# Designing a minibinder against a DUF2147 domain-containing protein

The target is a DUF2147 domain-containing protein from Sphingobacteriaceae.

Target sequence: MRIKLFLFLVSLFVFTAKGYSVTQSDAIIGNWMSVRGNVKVRVYREGEEYKAKVLWFKDTDDKTKPMNTRTDENNPDPKLRQRKLIGLQVLSELKYNPKSKRWEGGKIYDAKTGKTWSSVAYFGKSGLLNVKGFWQFEFIGKTMVFNRSD

Starting binder: DDDNPDEIAAEENENARGFNAFLDLLREIFAAIGDEESKELVPELRELKAEFLEFWYGFKFFGDDANQ

Predicted starting complex, target first:
């Protein structure tokens, strides 16, 4: 009898914790095209962290370098410079905060400079995904806006 | 509740002109400190200046005027 009660209580705990966290925090999972039309990313979850990888980016700036040939050539680690930009993880360490309804504590990697900045993500009133990169404080930042895409 | 970050970020667009003017002023202040004056700063302030300028002019994330 006591072992059955324990298993029941453990299952209640696991069920409630998972259900609450999954329904709100997973809203950013999916494919996202920037409103400016310059980059598409896939947001995915690994454990409690949310990450994003590059699916597509505009390559019209240099017709001799198609999108699928460009590499992480400005990475500070020489061993990583041969990685393709397609499939590159560019957003990481985001965790959902249910009080603020934001994904916070993230890092965003800009492959053009090889620099990593702080990041947060949140939905605006129109339901578009806002991803902000910032230095030190959020008000010193730049926000990119994304539409959900297939 | 007064701490609604979505409302601050999304609905303050009409006031974003003033906020962006403040950020531009910060950019102008750090840019106006020339390289020779930068050598007179304490090392920590020199590093902060360099990091801010690197962020402000460098962070584009696949999107800058050259890519548009």
């Amino acid at each position: 009898m006591r072992i059955k009660l324990f298993l029941f209580l453990v299952s209640l705990f696991v069920f409630t914790a998972k259900g609450y966290s999954v329904t709100q925090s997973d809203a950013i999972i999916g494919n996202w095209m920037s409103v400016r039309g310059n980059v598409k990313v896939r947001v995915y979850r690994e454990g409690e962290e949310y990450k994003a990888k590059v699916l597509w980016f505009k390559d019209t700036d240099d017709k001799t370098k198609p999108m699928n040939t460009r590499t992480d050539e400005n990475n500070p680690d020489p061993k990583l410079r041969q990685r393709k930009l397609i499939g590159l993880q560019v957003l990481s360490e985001l965790k959902y905060n249910p009080k603020s309804k934001r994904w916070e504590g993230g890092k965003i990697y800009d492959a053009k400079t090889g620099k990593t900045w702080s990041s947060v993500a949140y939905f605006g009133k129109s339901g578009l995904l806002n991803v902000k990169g910032f230095w030190q404080f959020e008000f010193i930042g730049k926000t990119m806006v994304f539409n959900r895409s297939d | 509740d007064d701490d609604n970050p979505d409302e601050i970020a999304a609905e303050e667009n009409e006031n974003a002109r003033g906020f962006n003017a403040f950020l531009d002023l910060l950019r102008e202040i750090f840019a106006a400190i020339g390289d020779e004056e930068s050598k007179e700063l304490v090392p920590e302030l020199r590093e902060l200046k360099a990091e801010f300028l690197e962020f402000w002019y460098g962070f584009k994330f696949f999107g800058d005027d050259a890519n548009q």

Every structure here is modeled, and every statement about binding is a prediction drawn from those models, not a measurement.

## 1. F62->M

With F62->M, predicted binding is reduced relative to the starting design, our first baseline. The binder's F62 sits in the C-terminal loop against target V39, V54 and F57, and its backbone hydrogen-bonds to N38. Methionine keeps the nonpolar contacts and adds L85, but the hydrogen bond disappears, which may account for the cost. F62 stays.

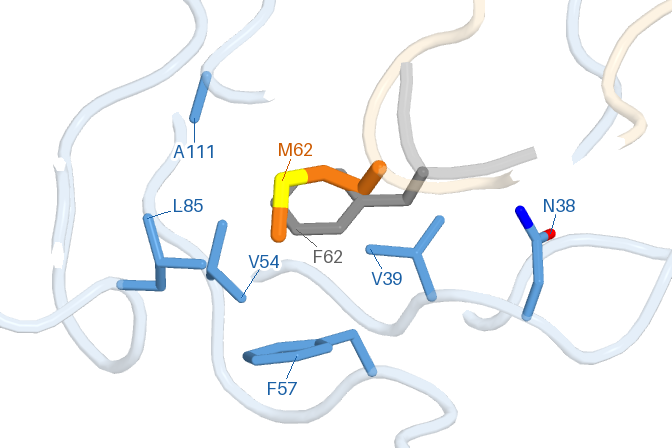
F62->M beside target N38, V39, V54, F57 and L85, with the old side chain gray, the new one orange and target residues blue. Throughout, dashed lines are the polar contacts of just the one model drawn; only those that persist from model to model count as bonds in the text.

## 2. F61->Y

F61->Y is computed to be unfavorable. This loop phenylalanine rests on target V39, V90, I108 and M144, with a backbone hydrogen bond to D110. A hydroxyl may be hard to accommodate among such nonpolar groups, but the mutant's placement is too uncertain to confirm that. F61 stays.

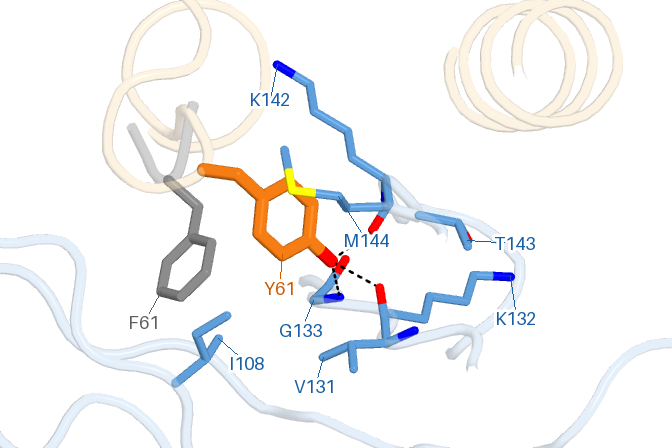
F61->Y with target I108, V131, K142 and M144.

## 3. D65->T

D65->T is predicted to be strongly beneficial. Neither side chain holds a consistent target contact at this loop position, but the binder shifts. Its D3 gains hydrogen bonds to target S126 and the K125 backbone, and its P5 meets V35. Meanwhile, binder E51 loses a hydrogen bond to W135, E54 its packing against K115, and F59 its contact with M144.

The benefit seems indirect: removing a charge from the tail may permit a pose that engages the N-terminus. This mutant becomes the baseline.

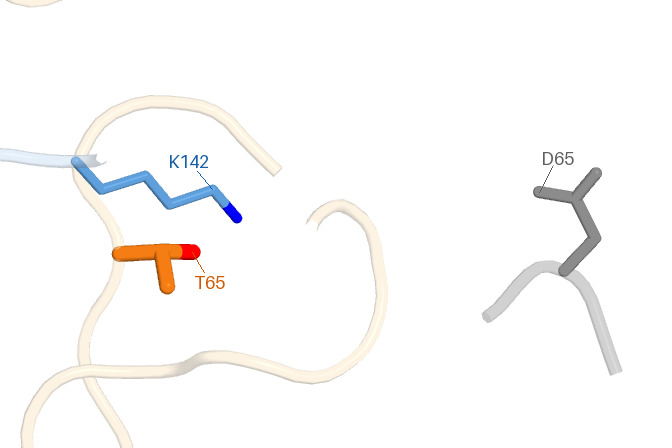
D65->T near target K142, with the old binder overlaid on the new pose.

## 4. K60->D

Predicted binding is sharply reduced by K60->D. The loop lysine touches target K112 and hydrogen-bonds through its backbone to D110. Aspartate gives up both for a salt bridge with R36, and the binder moves, losing contacts at its D3, P5 and I8. Repulsion from the target's D110 may help displace the loop. A new salt bridge need not pay for a changed pose, and K60 stays.

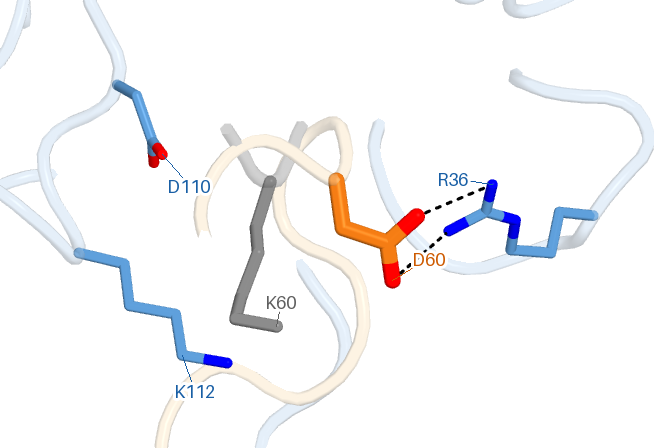
K60->D with target R36, D110 and K112.

## 5. F62->Y

F62->Y is computed to be highly unfavorable. In this baseline, binder F62 touches target V39, whereas tyrosine lies against V54, F57 and A111. The pose shifts, bringing binder F22 and L23 onto target F139 and I140 but breaking the D3 and P5 contacts gained in step 3. The hydroxyl-extended ring may not fit without moving the binder. F62 stays.

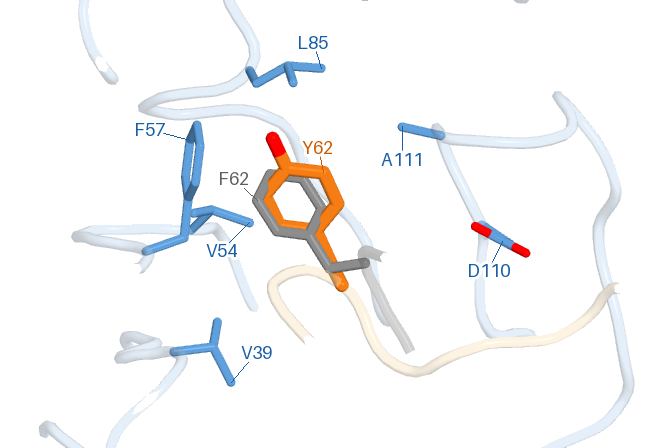
F62->Y among target V39, V54, F57 and A111.

## 6. D2->T

D2->T is predicted to be neutral. Both side chains only graze target N130 from the binder's N-terminal loop, so the charge here appears to contribute little. The baseline keeps D2.

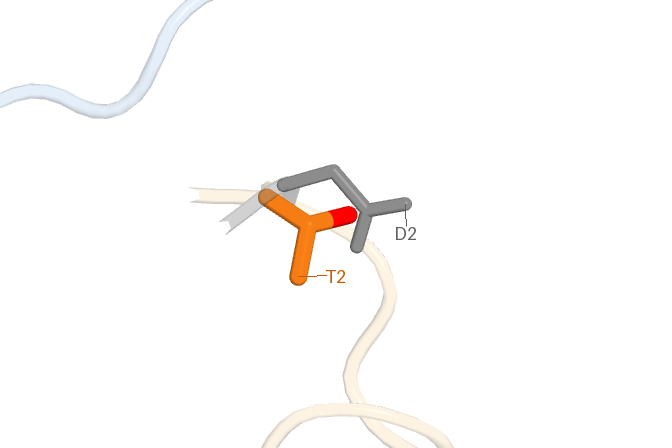
D2->T, with no target residue near enough to show.

## 7. E12->S

E12->S is predicted to be very harmful. From helix 1, the binder's glutamate lies along target G141, K142 and T143, hydrogen-bonding to both the side chain and backbone of T143. Serine keeps no lasting contact, probably because it is too short to reach that strand. The pose shifts, binder D3 and P5 lose contacts, and the mutation is dropped.

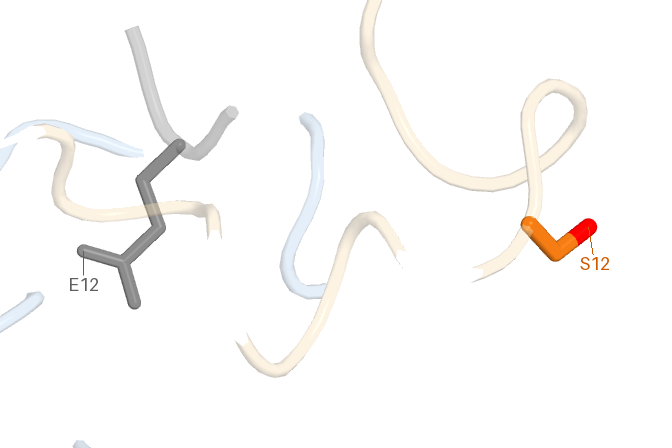
E12->S, with the old binder overlaid on the new pose and no target residue in range.

## 8. F61->W

Predicted binding is essentially unchanged by F61->W. Binder F61 now sits among target I108, V131, K132, K142, T143 and M144. Tryptophan trades K132 and T143 for F146 and a hydrogen bond to the K142 backbone, while binder D3 loses its bond to K125. The site seems to have room for a larger ring, with gains and losses canceling. F61 stays.

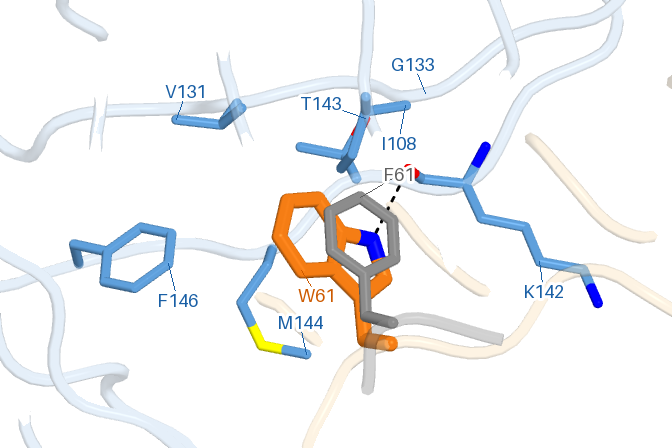
F61->W with target I108, V131, K142, M144 and F146.

## 9. P43->E

With P43->E, predicted binding is improved. Position 43 is in helix 2, and neither residue there has a persistent target contact. Elsewhere, the backbone of binder P5 gains a hydrogen bond to target R36, F59 regains M144, and F61 leaves V131, K132 and K142 for V39.

Proline lacks the amide hydrogen used in helical hydrogen bonding, so replacing it may let the helix present the downstream loop better. The mutation joins D65->T in the baseline.

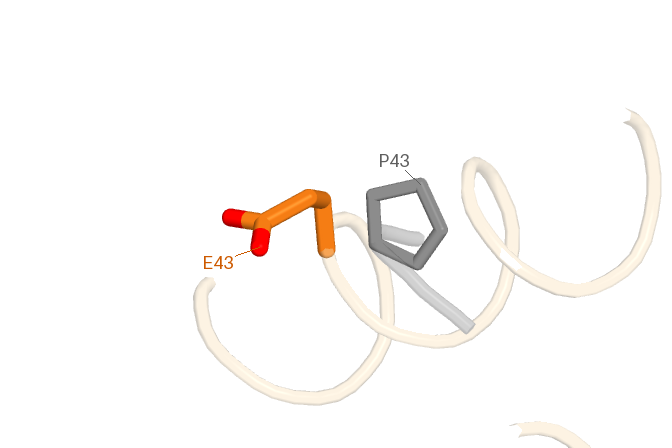
P43->E, with no target residue close enough to draw.

## 10. P5->Y

P5->Y is predicted to be strongly deleterious. Early in helix 1, the proline nestles against target V35 and V145, and its backbone bonds to R36. Tyrosine holds none of these contacts. The binder slides, placing its E7 and I8 against V35 and pulling D3 from G124 and S126. A compact ring probably fits where a bulky one cannot. P5 stays.

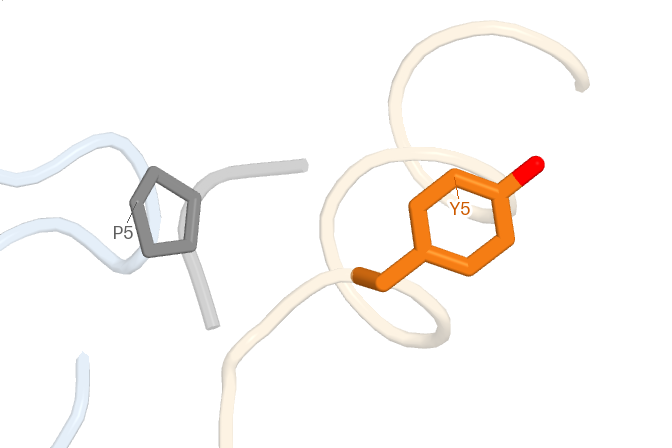
P5->Y, with the old binder overlaid on the new pose and no target residue in range.

## 11. F55->Y

F55->Y greatly reduces predicted binding. From helix 2, the phenylalanine contacts target W117, G133, F134, W135, I140 and G141. Tyrosine hydrogen-bonds to the G133 and K142 backbones but loses I140 and G141, and binder P5 and D6 both release target R36. Satisfying the hydroxyl may pull the ring out of its best position. F55 stays.

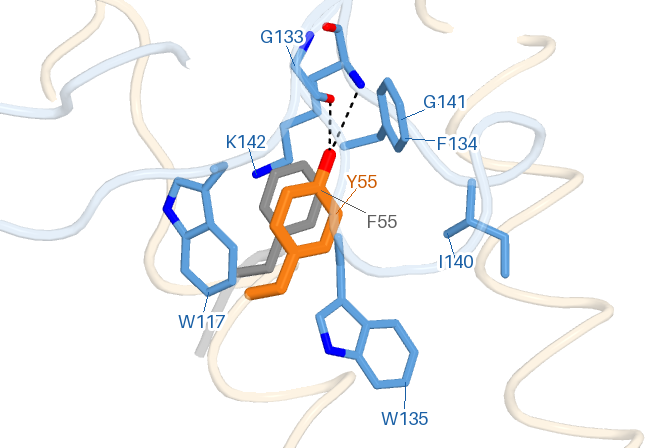
F55->Y with target W117, G133, W135, I140, G141 and K142.

## 12. K60->F

K60->F is computed to be unfavorable. Phenylalanine preserves the backbone hydrogen bond to target D110 and adds contact with K112, yet binder P5, F59 and F61 lose R36, M144 and V39, respectively. Together with step 4, this suggests that a positive charge suits the neighborhood of D110, although K60 forms no salt bridge there. The lysine stays.

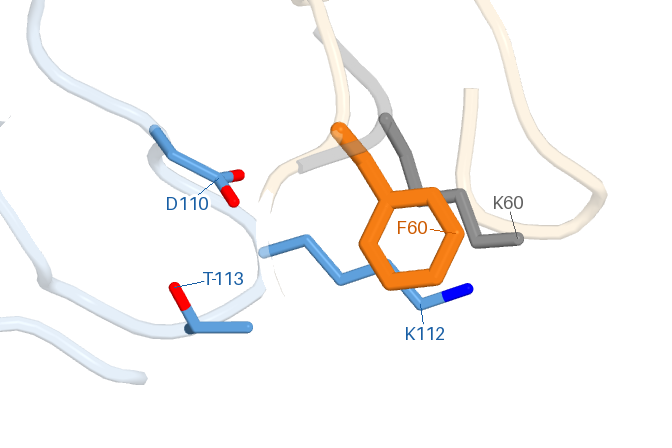
K60->F beside target D110, K112 and T113.

## 13. E51->M

E51->M is predicted to be very harmful. In helix 2, both side chains lean on target W135, so the local contacts do not explain the result. The pose changes, however: binder D3 leaves target G124 and S126, while E7 and I8 move onto V35. E51 stays.

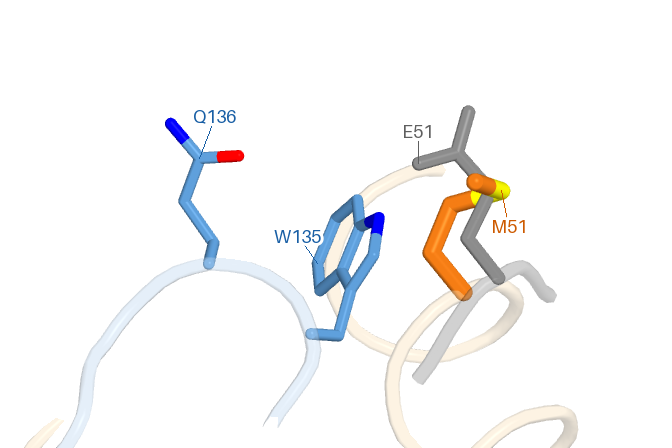
E51->M beside target W135 and Q136.

## 14. F55->L

Predicted binding is much reduced with F55->L. Leucine retains target W117 and W135 but loses G133, F134, I140 and G141. Binder W56 and F59 move onto G141, while F19 loses F137 and the R36 contacts of P5 and D6 break. With step 11, this suggests that the site needs a flat, wholly nonpolar ring and that hydrophobicity alone is insufficient. F55 stays.

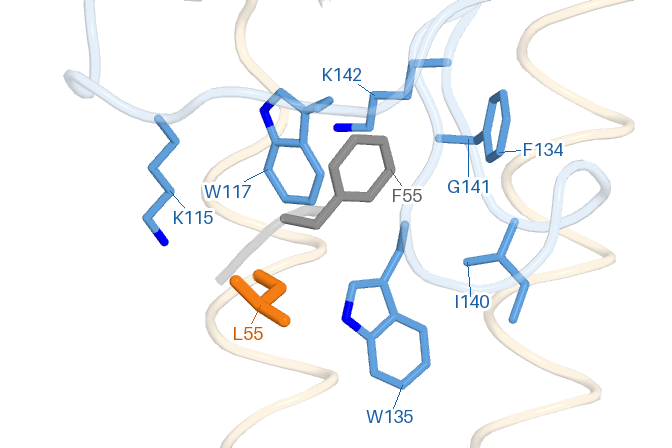
F55->L with target W117, F134, W135, I140 and G141.

## 15. E51->K

E51->K is computed to be highly unfavorable. Lysine also keeps the contact with target W135, and binder D3 again leaves G124 and S126 as the pose shifts. Neutral and positive replacements behave alike, so the negative charge may help set the pose, though no direct contact shows how. E51 stays.

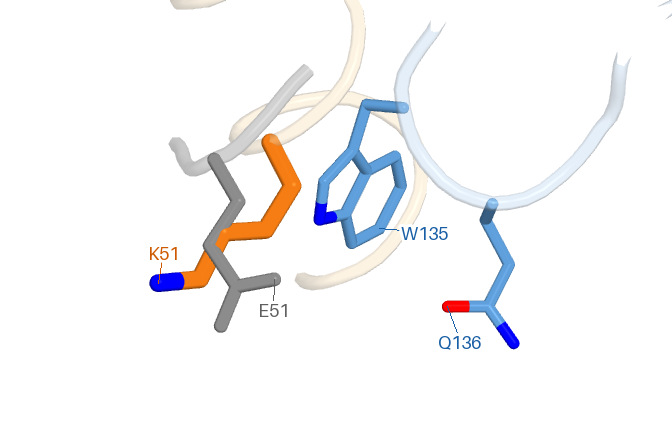
E51->K beside target W135 and Q136.

## 16. E12->K

E12->K is predicted to be strongly deleterious. Lysine loses the glutamate's hold on target G141, K142 and T143. In the shifted pose, binder E14 bonds to T143 and E11 pairs with R36, but D3 loses its grip. Serine probably lacks reach, while lysine has reach but cannot accept hydrogen bonds, so this position seems to require both. E12 stays.

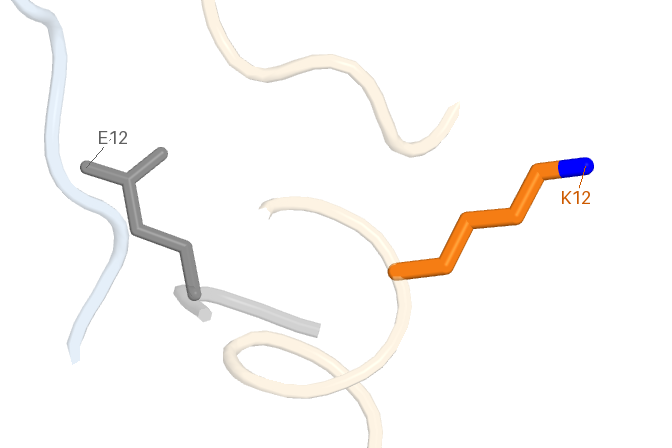
E12->K, with the old binder overlaid on the new pose and no target residue in range.

## 17. F62->T

F62->T is predicted to be harmless, with no clear gain. Threonine leaves target V39, V54 and F57, touches V90 and A111, and hydrogen-bonds to the Y109 and A111 backbones. Neighboring binder F61 moves from V39 toward V131, K142 and T143. The new polar contacts may offset the lost packing, a compensation that methionine and tyrosine did not show. The baseline keeps F62.

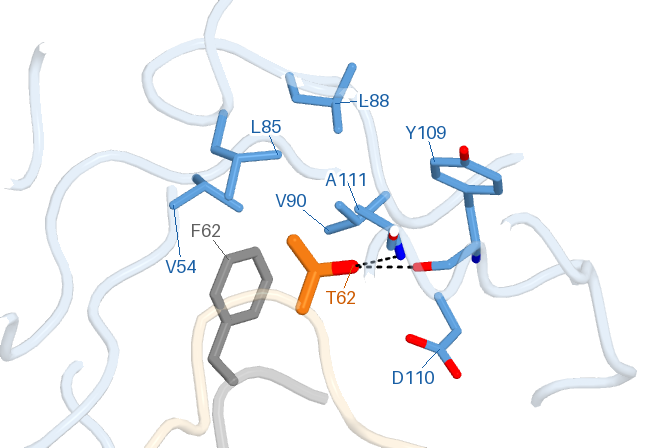
F62->T with target V54, V90, Y109 and A111.

## 18. F61->L

F61->L reduces predicted binding. Leucine keeps target I108 and M144 and adds T143, but loses V39, V90 and the backbone bond to D110. Binder F62 moves from V54 toward V90 and I108, perhaps filling vacated space. Since tryptophan was tolerated on an earlier baseline, leucine is probably too small. F61 stays.

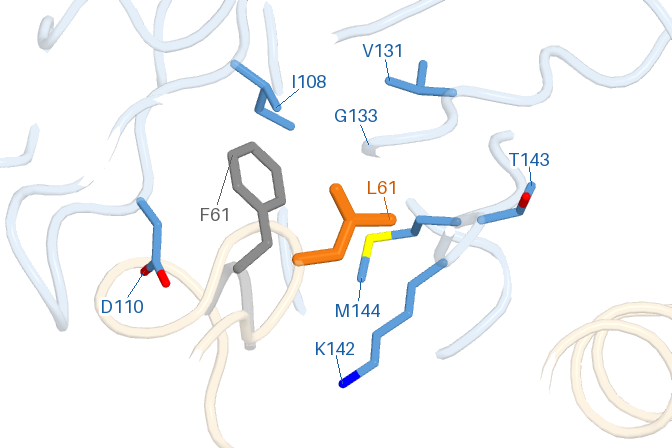
F61->L with target I108, D110, T143 and M144.

## What this target wants from a binder

The best design carries D65->T + P43->E, and its predicted binding is greatly improved over the start, with a confidently modeled interface.

Final binder: DDDNPDEIAAEENENARGFNAFLDLLREIFAAIGDEESKELVEELRELKAEFLEFWYGFKFFGDTANQ

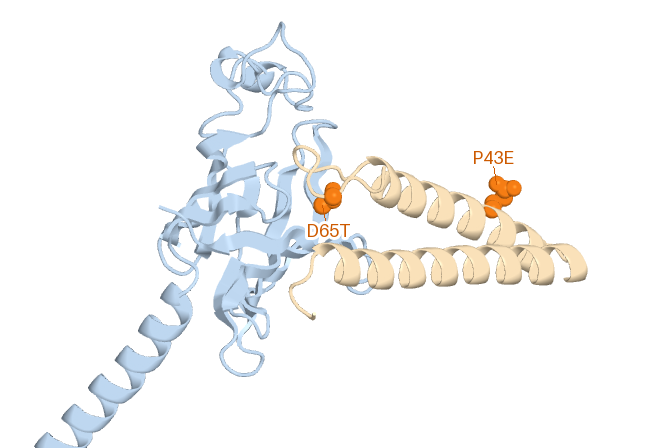
The final complex, with the target pale blue, the binder pale orange and the mutated side chains as orange spheres.

The predictions favor an aromatic core. Binder F55 fits the patch around target W117 and W135, where both leucine and tyrosine are costly. Position 61 prefers a large ring without a hydroxyl near target I108 and M144. Position 62 accepts phenylalanine or a hydrogen-bonding threonine, but methionine and tyrosine are disfavored. Binder F19, L48, F52, W56 and F59 extend the packing, though none was varied.

Around this core, the predictions favor glutamate at 12 to bond with target T143, compact proline at 5 against V35 and V145, glutamate at 51 beside W135, and lysine at 60 near D110. In the final model, binder D3 anchors to the target's G124 to L128 segment, and D6 and E54 form salt bridges with R36 and K115.

Indirect effects matter too. The predictions prefer glutamate to proline at 43, and threonine to aspartate at 65, which in the final model touches target K142 and M144. They disfavor an acid at 60, a bulky ring at 5, and mutations that gain a local contact while pulling the binder's N-terminus out of place.